The starting design was a 77-residue minibinder, modelled with its four strands lying against a 2'-5' RNA ligase from Chitinophagaceae.

The target sequence was: MLYFIAIVTPDAINQQVLEWKHYMREQFHCKVALKSPAHITLIPPFTMAETAQPEIQALLEPFAASQQRFSIGLKNFAAFKPRVIYADVLPNPALSALQTSLEATLLQNGRFPVKKEDRPFHPHITIANRDLQKEDFAPAWQHFQQISYKGSFTAEAISLLKHNEHRWEIATSFPFGY

The starting sequence was: DVDIYELDDNQFNVDVEIDGRNYDIVFYFAGDDVYLPAFFNADGELDYAALEQYPRLIRRYMRLARRERRRLRRARQ

This is the structural model for those sequences.
């Protein structure tokens, strides 16, 4: 089974991101970003036996219970040219610390197929992904460059997501204790 | 005919046509290690049968994705 761990945005943020994803579907036939709820990835996709899911959940629950809620700011758009467009996350030490602690906790256990990331953590909310054609990047990016956006939400949980062969679904959410 | 590019979080996509079907093969890197590729069809759905059907092509595309990853890492230094 294919899994990842993320902060899933609240409904108001998800609905705004859905409007942007639907624009990309309607104008450029981009469907991939619609296969997941709006999220900020903390641990990138990994393959794990489904029978190990209760074990990782038993680790994530107390980890999340020890965490404090914090605010996340969103501002405007950026891109990993020429295929990915995303809503940008403002610099956030609490979010970076959460990701570092989560990664360390999973690595210390050694039972899960999670590896240390060798790139700096770069939080973002994807709007367009691998099915944005190279030729469509410029007009798509021009559209988002003209939008002035500012949003915020409280991070209150981490979620384990699981691919059901058709889309990403939330398997379990783990609320922060504080 | 083969387009290789970085996605977020050390993921590399290989956009390829195999036997008249379009696939996205996503390779996930952790340091120098590559762990299980995922095959996505044109609708963004996982195709586990394709993963088992093309083991030689997967190894070839893994090498190309690894080369592109090394190129990008050098450019960032």
């Amino acid at each position: 089974m294919l899994y990842f761990i993320a902060i899933v945005t609240p409904d108001a943020i998800n609905q705004q991101v859905l409007e942007w994803k639907h624009y990309m579907r309607e104008q450029f036939h981009c469907k991939v970003a619609l296969k997941s709820p709006a999220h900020i990835t903390l641990i990138p996709p990994f393959t794990m036996a489904e029978t190990a899911q209760p074990e990782i959940q038993a680790l994530l629950e107390p980890f999340a219970a020890s965490q404090q809620r914090f605010s996340i700011g969103l501002k405007n758009f950026a891109a990993f040219k020429p295929r990915v467009i995303y809503a940008d996350v403002l610099p956030n030490p609490a979010l970076s610390a959460l990701q570092t602690s989560l990664e360390a906790t999973l690595l210390q256990n050694g039972r899960f197929p999670v590896k240390k990331e060798d790139r700096p953590f770069h939080p973002h909310i994807t709007i367009a992904n691998r099915d944005l054609q190279k030729e469509d990047f410029a007009p798509a990016w021009q559209h988002f460059q003209q939008i002035s956006y500012k949003g915020s939400f409280t991070a209150e949980a981490i979620s384990l997501l699981k691919h059901n062969e058709h889309r990403w679904e939330i398997a379990t959410s783990f609320p922060f204790g504080y | 005919d083969v387009d290789i590019y970085e996605l977020d979080d050390n993921q590399f996509n290989v956009d390829v046509e195999i036997d008249g079907r379009n696939y996205d093969i996503v390779f996930y890197f952790a340091g120098d290690d590559v762990y299980l590729p995922a095959f996505f069809n044109a609708d963004g759905e996982l195709d586990y049968a394709a993963l088992e059907q093309y083991p030689r092509l997967i190894r070839r595309y893994m090498r190309l994705a690894r080369r592109e990853r090394r190129r990008l890492r050098r450019a960032r230094q």

Binder residues Y5, L7, N13, D24 and F40 gathered around target R130, with D24 supplying a salt bridge. On one flank, R69 and R73 of the binder's second helix paired with target D118. On another, the binder loop containing D43, E45 and L46 met target K35, E165 and H166. All structures and changes in binding described here were computed, and none was measured in the laboratory. Each mutant was made from the best design so far, the incumbent, and its edits were carried forward only if it outranked that design.

The first mutant combined F to E at position 40 with R to K at position 69, and was predicted to weaken affinity for the target. Binder F40, in the fourth strand, had rested against target R130 and H163, while binder R69 had paired with target D118. The mutant could not be placed reliably, so its contacts were unknown. Loss of the aromatic surface and shortening of the basic side chain were both plausible costs, but could not be separated.

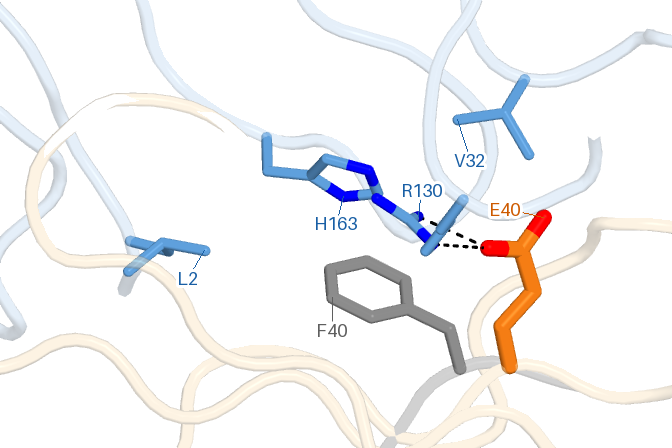
F to E at position 40, with the old side chain in gray, the new one in orange, and target L2, V32, R130 and H163 in blue. These views use one predicted model apiece and draw its polar contacts as dashes; some don't hold up in repeat predictions, and the text doesn't count them.

With E to D at position 45, the modelled interaction gained strength over the incumbent. The loop glutamate had leaned on target H166 and hydrogen-bonded to it. Aspartate kept both contacts and added a salt bridge to target K35, suggesting that the shorter side chain held the same charge in a more useful place. Although some contacts elsewhere lapsed, including that of binder D33 with target K115, this mutant became the incumbent.

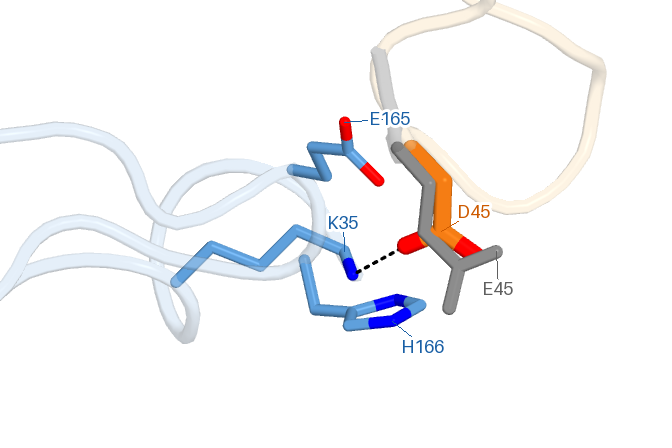
E to D at position 45, with target K35, E165 and H166.

Under G to S at position 31, interaction with the target was predicted to be strongly favoured. The glycine, in the third strand, had only grazed target K116 and D118, whereas serine settled against D118. Binder A30 gained a backbone hydrogen bond to that same aspartate, and binder D9 reached target F80 and H122. Serine is less flexible than glycine and may have steadied the strand for backbone pairing. The edit was carried forward alongside D45.

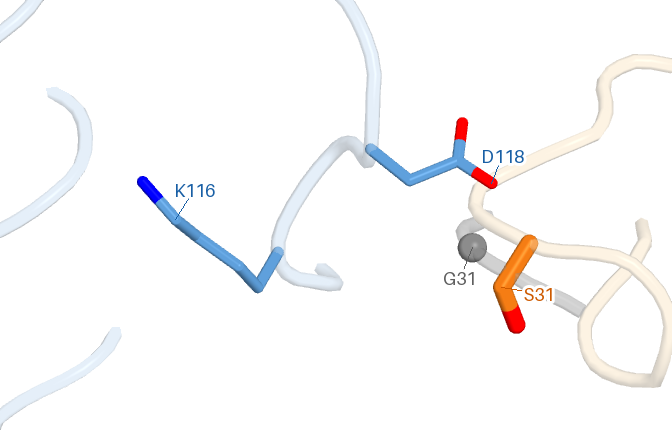
G to S at position 31, with target K116 and D118.

Changing D to E at position 3 lowered the predicted affinity. In the incumbent, this first-strand aspartate only brushed target K134, while the longer glutamate formed salt bridges with target R83 and K134. Binder D9, however, lost its contacts with target F80 and H122. Exposed ion pairs often contribute little, and these may not have repaid the changes elsewhere.

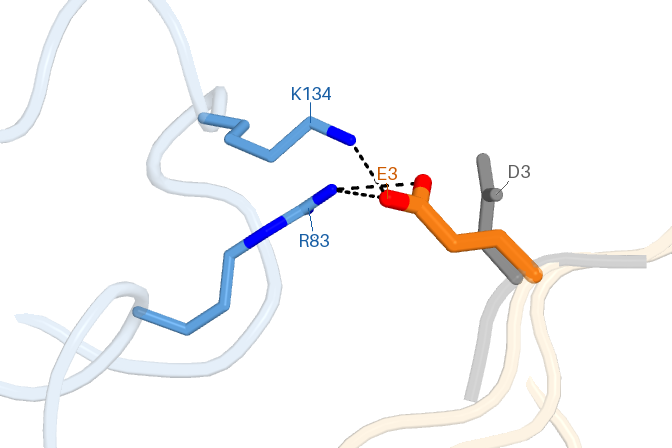
D to E at position 3, with target R83 and K134.

The interaction computed for R to Y at position 69 lost much strength against the incumbent. The helical arginine's salt bridge to target D118 gave way to a hydrogen bond from tyrosine, and binder L7 and D9 lost packing against the target. A neutral hydroxyl was probably a poor substitute for a positive charge beside this carboxylate.

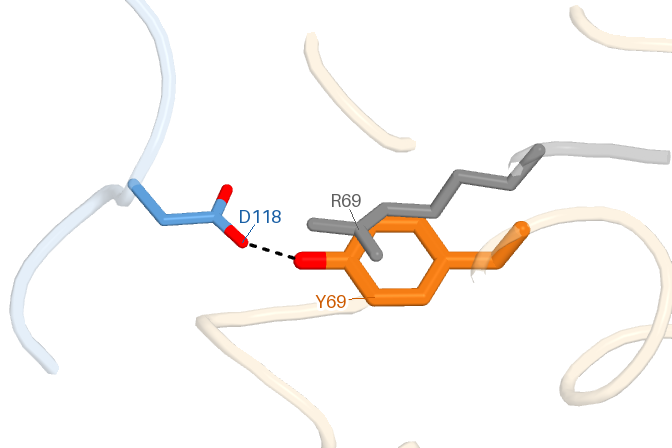
R to Y at position 69, with target D118.

Under R to A at position 73, binding was expected to be heavily disfavoured. One helical turn beyond position 69, this arginine had held target D118 through both a salt bridge and a hydrogen bond to its backbone. Alanine made no lasting contact, and the backbone bond from binder A30 to target D118 also disappeared. One arginine alone thus seemed insufficient to secure this target loop.

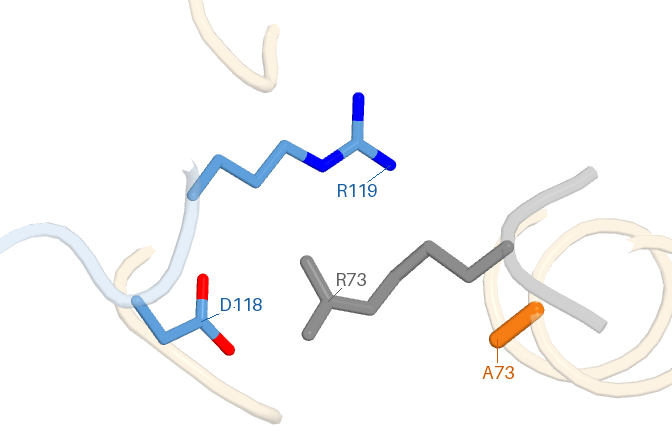
R to A at position 73, with target D118 and R119.

The edit of D to P at position 9 left predicted affinity about as it was, and was not kept. The loop aspartate had lain against target F80 and R119, with hydrogen bonds to R119 and H122. Proline instead fitted against target F80, P120 and H122. Its ring apparently offered enough packing to balance the lost polar contacts.

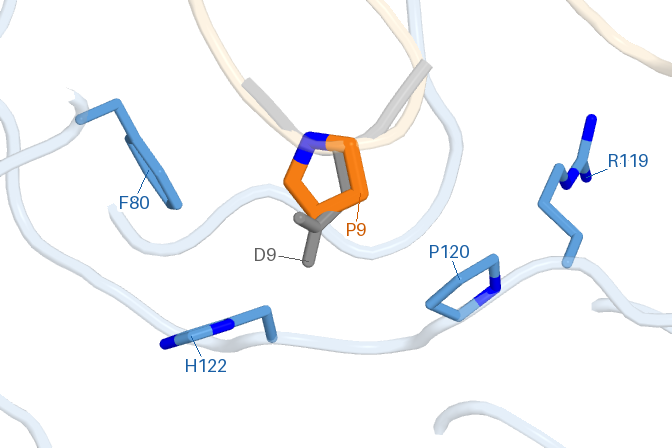
D to P at position 9, with target F80, R119, P120 and H122.

With V to S at position 26, the modelled interaction became far weaker than the incumbent's. Both residues made only marginal contact with target R130, so direct contact did not explain the loss. Nearby, however, binder D24 lost its salt bridge to that arginine. Valine suits strands well and may have supported the third strand where it presented D24.

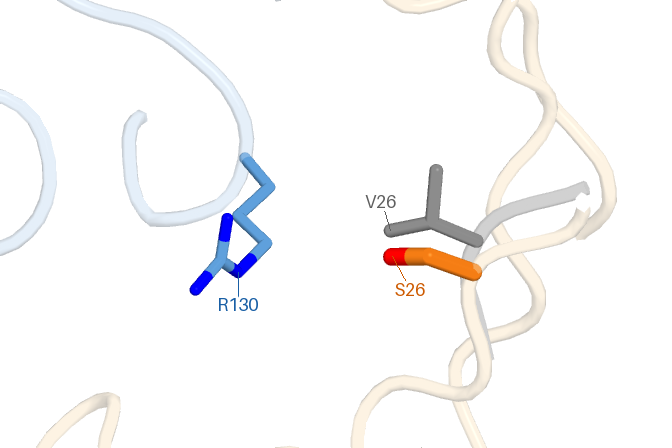
V to S at position 26, with target R130.

Under V to D at position 34 together with R to Y at position 69, binding was predicted to be strongly disfavoured. In the fourth strand, aspartate retained valine's contact with target K115 and added a salt bridge to it. Tyrosine touched target R119, but again reduced the salt bridge with target D118 to a hydrogen bond. Since the tyrosine had been very costly alone, it could have accounted for this result.

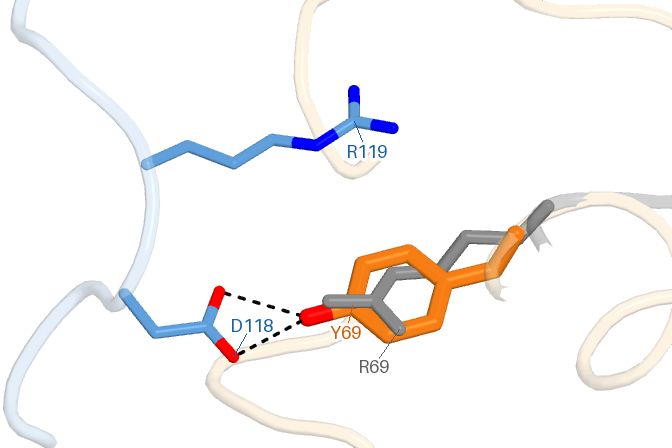
R to Y at position 69, with target D118 and R119.

Changing F to Y at position 29 sharply reduced the computed affinity. Either ring, carried on the third strand, scarcely reached target E117, leaving no direct explanation. The neighbouring binder A30 did lose its backbone bond to target D118, so accommodating the extra hydroxyl may have displaced the strand.

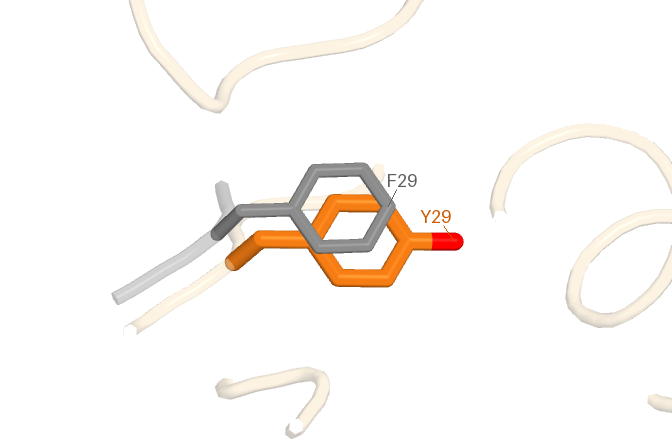
F to Y at position 29, with no target residue near enough to be drawn.

The interaction modelled for D to W at position 9 with R to N at position 69 fell far below the incumbent's in strength. Tryptophan lay against target E117 and R119, giving up the aspartate's contacts with target F80 and H122. Asparagine only skimmed target R119 and offered no salt bridge to D118. The result was consistent with a need for arginine at position 69, although the bulky tryptophan could also have contributed.

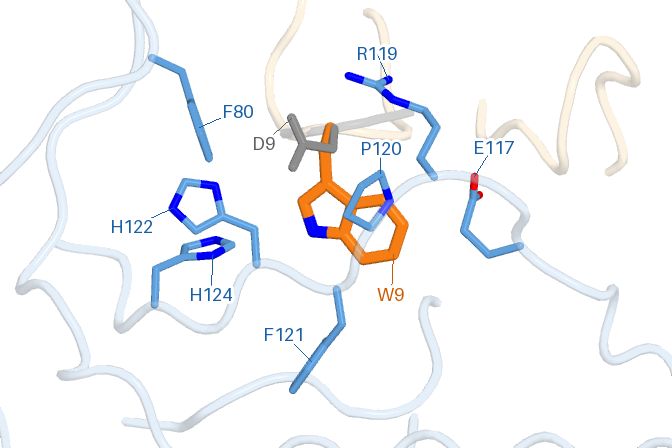
D to W at position 9, with target residues including F80, E117, R119 and H122.

Under D to P at position 24 and S to H at position 31, binding was computed to be greatly disfavoured. Binder D24 had paired with target R130, and binder S31 had nestled against target D118. No dependable arrangement of the mutant complex emerged. Proline removes both the charge and a backbone hydrogen-bond donor from the strand, while histidine needs much more room than serine, so either edit might have been responsible.

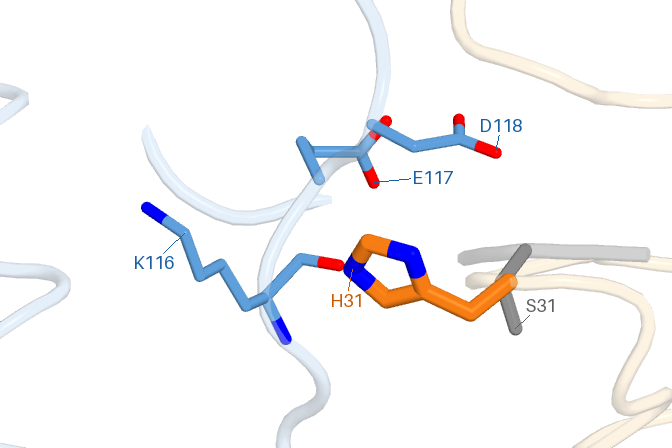
S to H at position 31, with target K116, E117 and D118.

The edit of A to E at position 30 was predicted to weaken affinity greatly. Glutamate preserved alanine's packing against target K115 and hydrogen-bonded to the backbone of target K116, but the backbone pairing with target D118 was lost. A long, negative side chain may have been ill suited to a close approach to the loop bearing target E117 and D118.

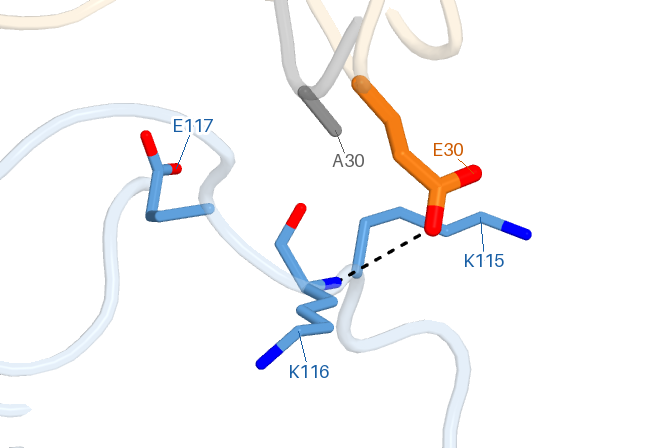
A to E at position 30, with target K115, K116 and E117.

With E to D at position 6, the computed interaction lost a great deal of strength. The first-strand glutamate had rested on target F80, whereas aspartate found no stable partner. Binder D8 and D9 also lost their hydrogen bonds to target H124 and H122, respectively. The shortening that had helped in the loop at position 45 may here have unsettled the neighbouring stretch of the binder.

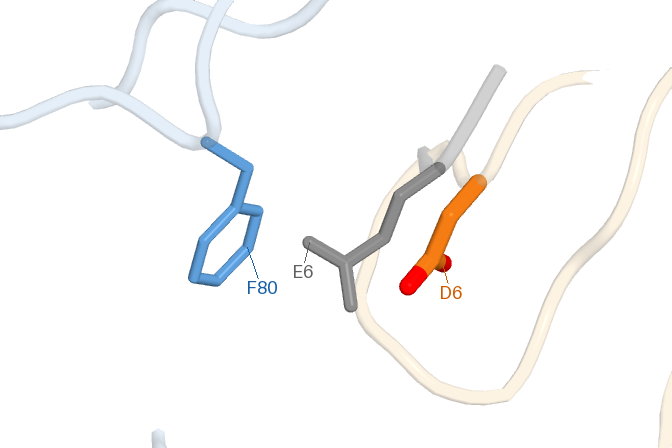
E to D at position 6, with target F80.

Under F to V at position 39 combined with G to D at position 44, binding was predicted to be favoured. Neither residue at position 39, in the fourth strand, made a persistent target contact. In the loop, glycine had made only glancing contacts, but aspartate packed against target V32 and K35, formed a backbone hydrogen bond to K35 and paired with target R130. These gains plausibly outweighed its proximity to the like charge of target D131, although an indirect benefit from valine could not be excluded. Both edits joined S31 and D45 in the new incumbent.

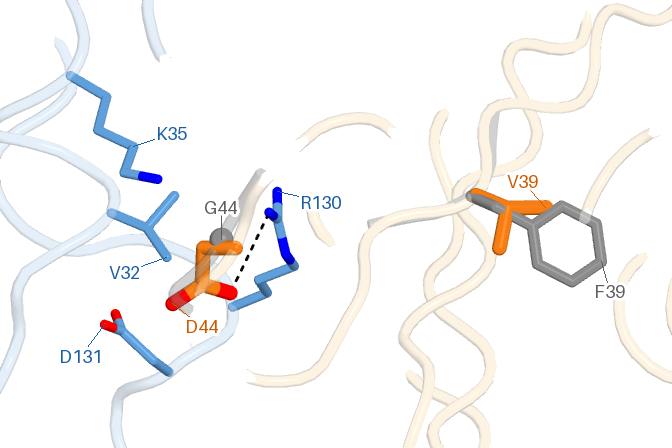
G to D at position 44 and F to V at position 39, with target V32, K35, R130 and D131.

Changing D to F at position 32 caused a large drop in expected affinity. The loop aspartate had lain just within reach of target D118, and phenylalanine made no consistent contact. Binder A30 and R73 both lost their hydrogen bonds to the backbone of target D118. Aspartate is well suited to turns, and a large hydrophobic replacement may have reshaped this one.

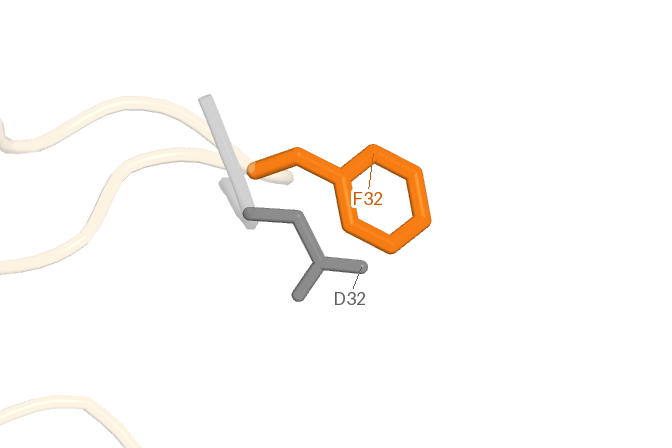
D to F at position 32, with no target residue near enough to be drawn.

The interaction modelled for E to P at position 6 kept roughly the strength of the incumbent, which stayed in place. By this stage the glutamate only brushed target F80, R83 and V84, and proline similarly grazed target K81. Neither length nor charge therefore seemed essential here. The earlier loss may have been peculiar to aspartate, or to the design in which it was tried.

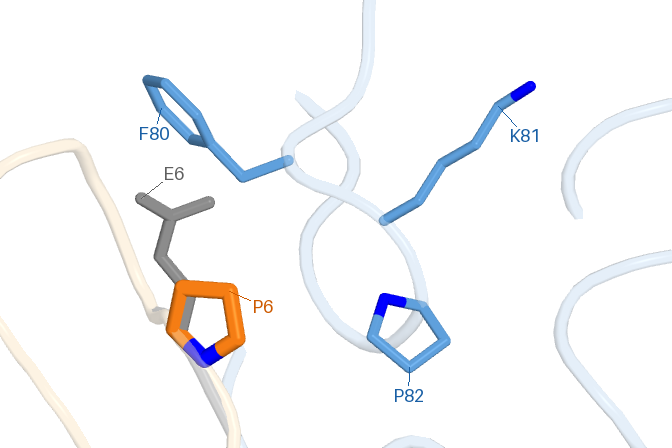
E to P at position 6, with target F80, K81 and P82.

Under V to D at position 34 alone, binding was predicted to be essentially unaffected, and the edit was not retained. Both side chains lay against target K115, this time without a salt bridge. Although the incumbent had since changed, this tolerance supported attributing the earlier double mutant's loss to tyrosine at position 69.

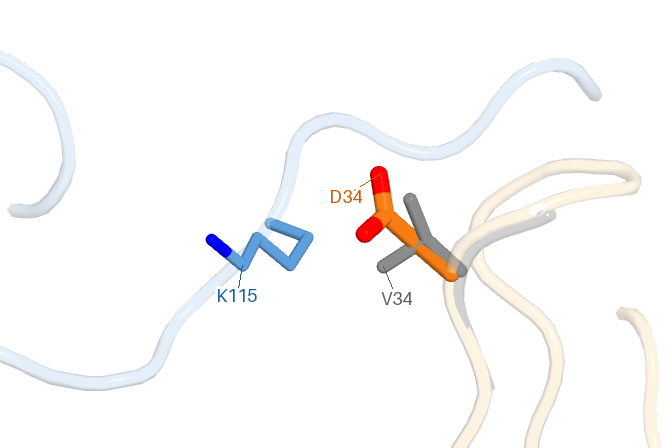
V to D at position 34, with target K115.

The best design overall thus carried G to S at position 31, F to V at position 39, G to D at position 44 and E to D at position 45. Its predicted binding was far better than that of the starting design, and its interface was modelled with confidence.

Its sequence was: DVDIYELDDNQFNVDVEIDGRNYDIVFYFASDDVYLPAVFNADDDLDYAALEQYPRLIRRYMRLARRERRRLRRARQ

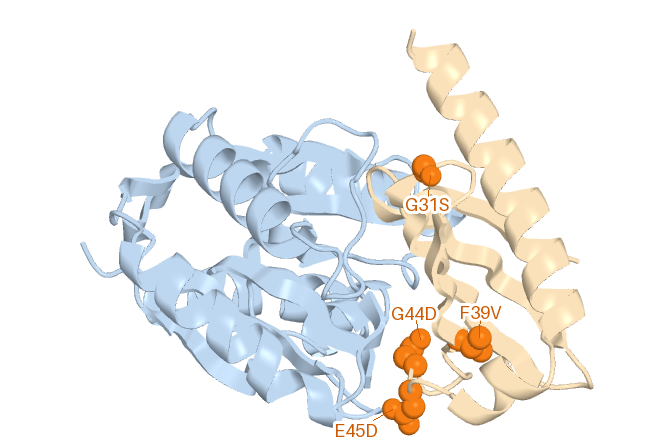
The final complex, with the target in pale blue, the binder in pale orange and the side chains that differ from the start as orange spheres.

Taken together, the predictions favoured a binder that held two oppositely charged sites. Target R130 was enclosed by aromatic and aliphatic side chains at binder positions 5, 7 and 40, asparagine at 13 and aspartates at 24 and 44, while aspartate at 45 linked target K35 and H166. Target D118 was best served by arginines at binder positions 69 and 73, with small residues, alanine at 30 and serine at 31, allowing the backbones to pair. Proline was tolerated at binder positions 6 and 9, as was aspartate at 34.

The predictions argued against replacing either arginine, placing glutamate at binder positions 3 or 30, or placing aspartate at 6. They also favoured preserving binder V26, F29 and D32, which hardly met the target but probably positioned residues that did. An added salt bridge was no guarantee of better predicted binding, particularly where established contacts were lost with it.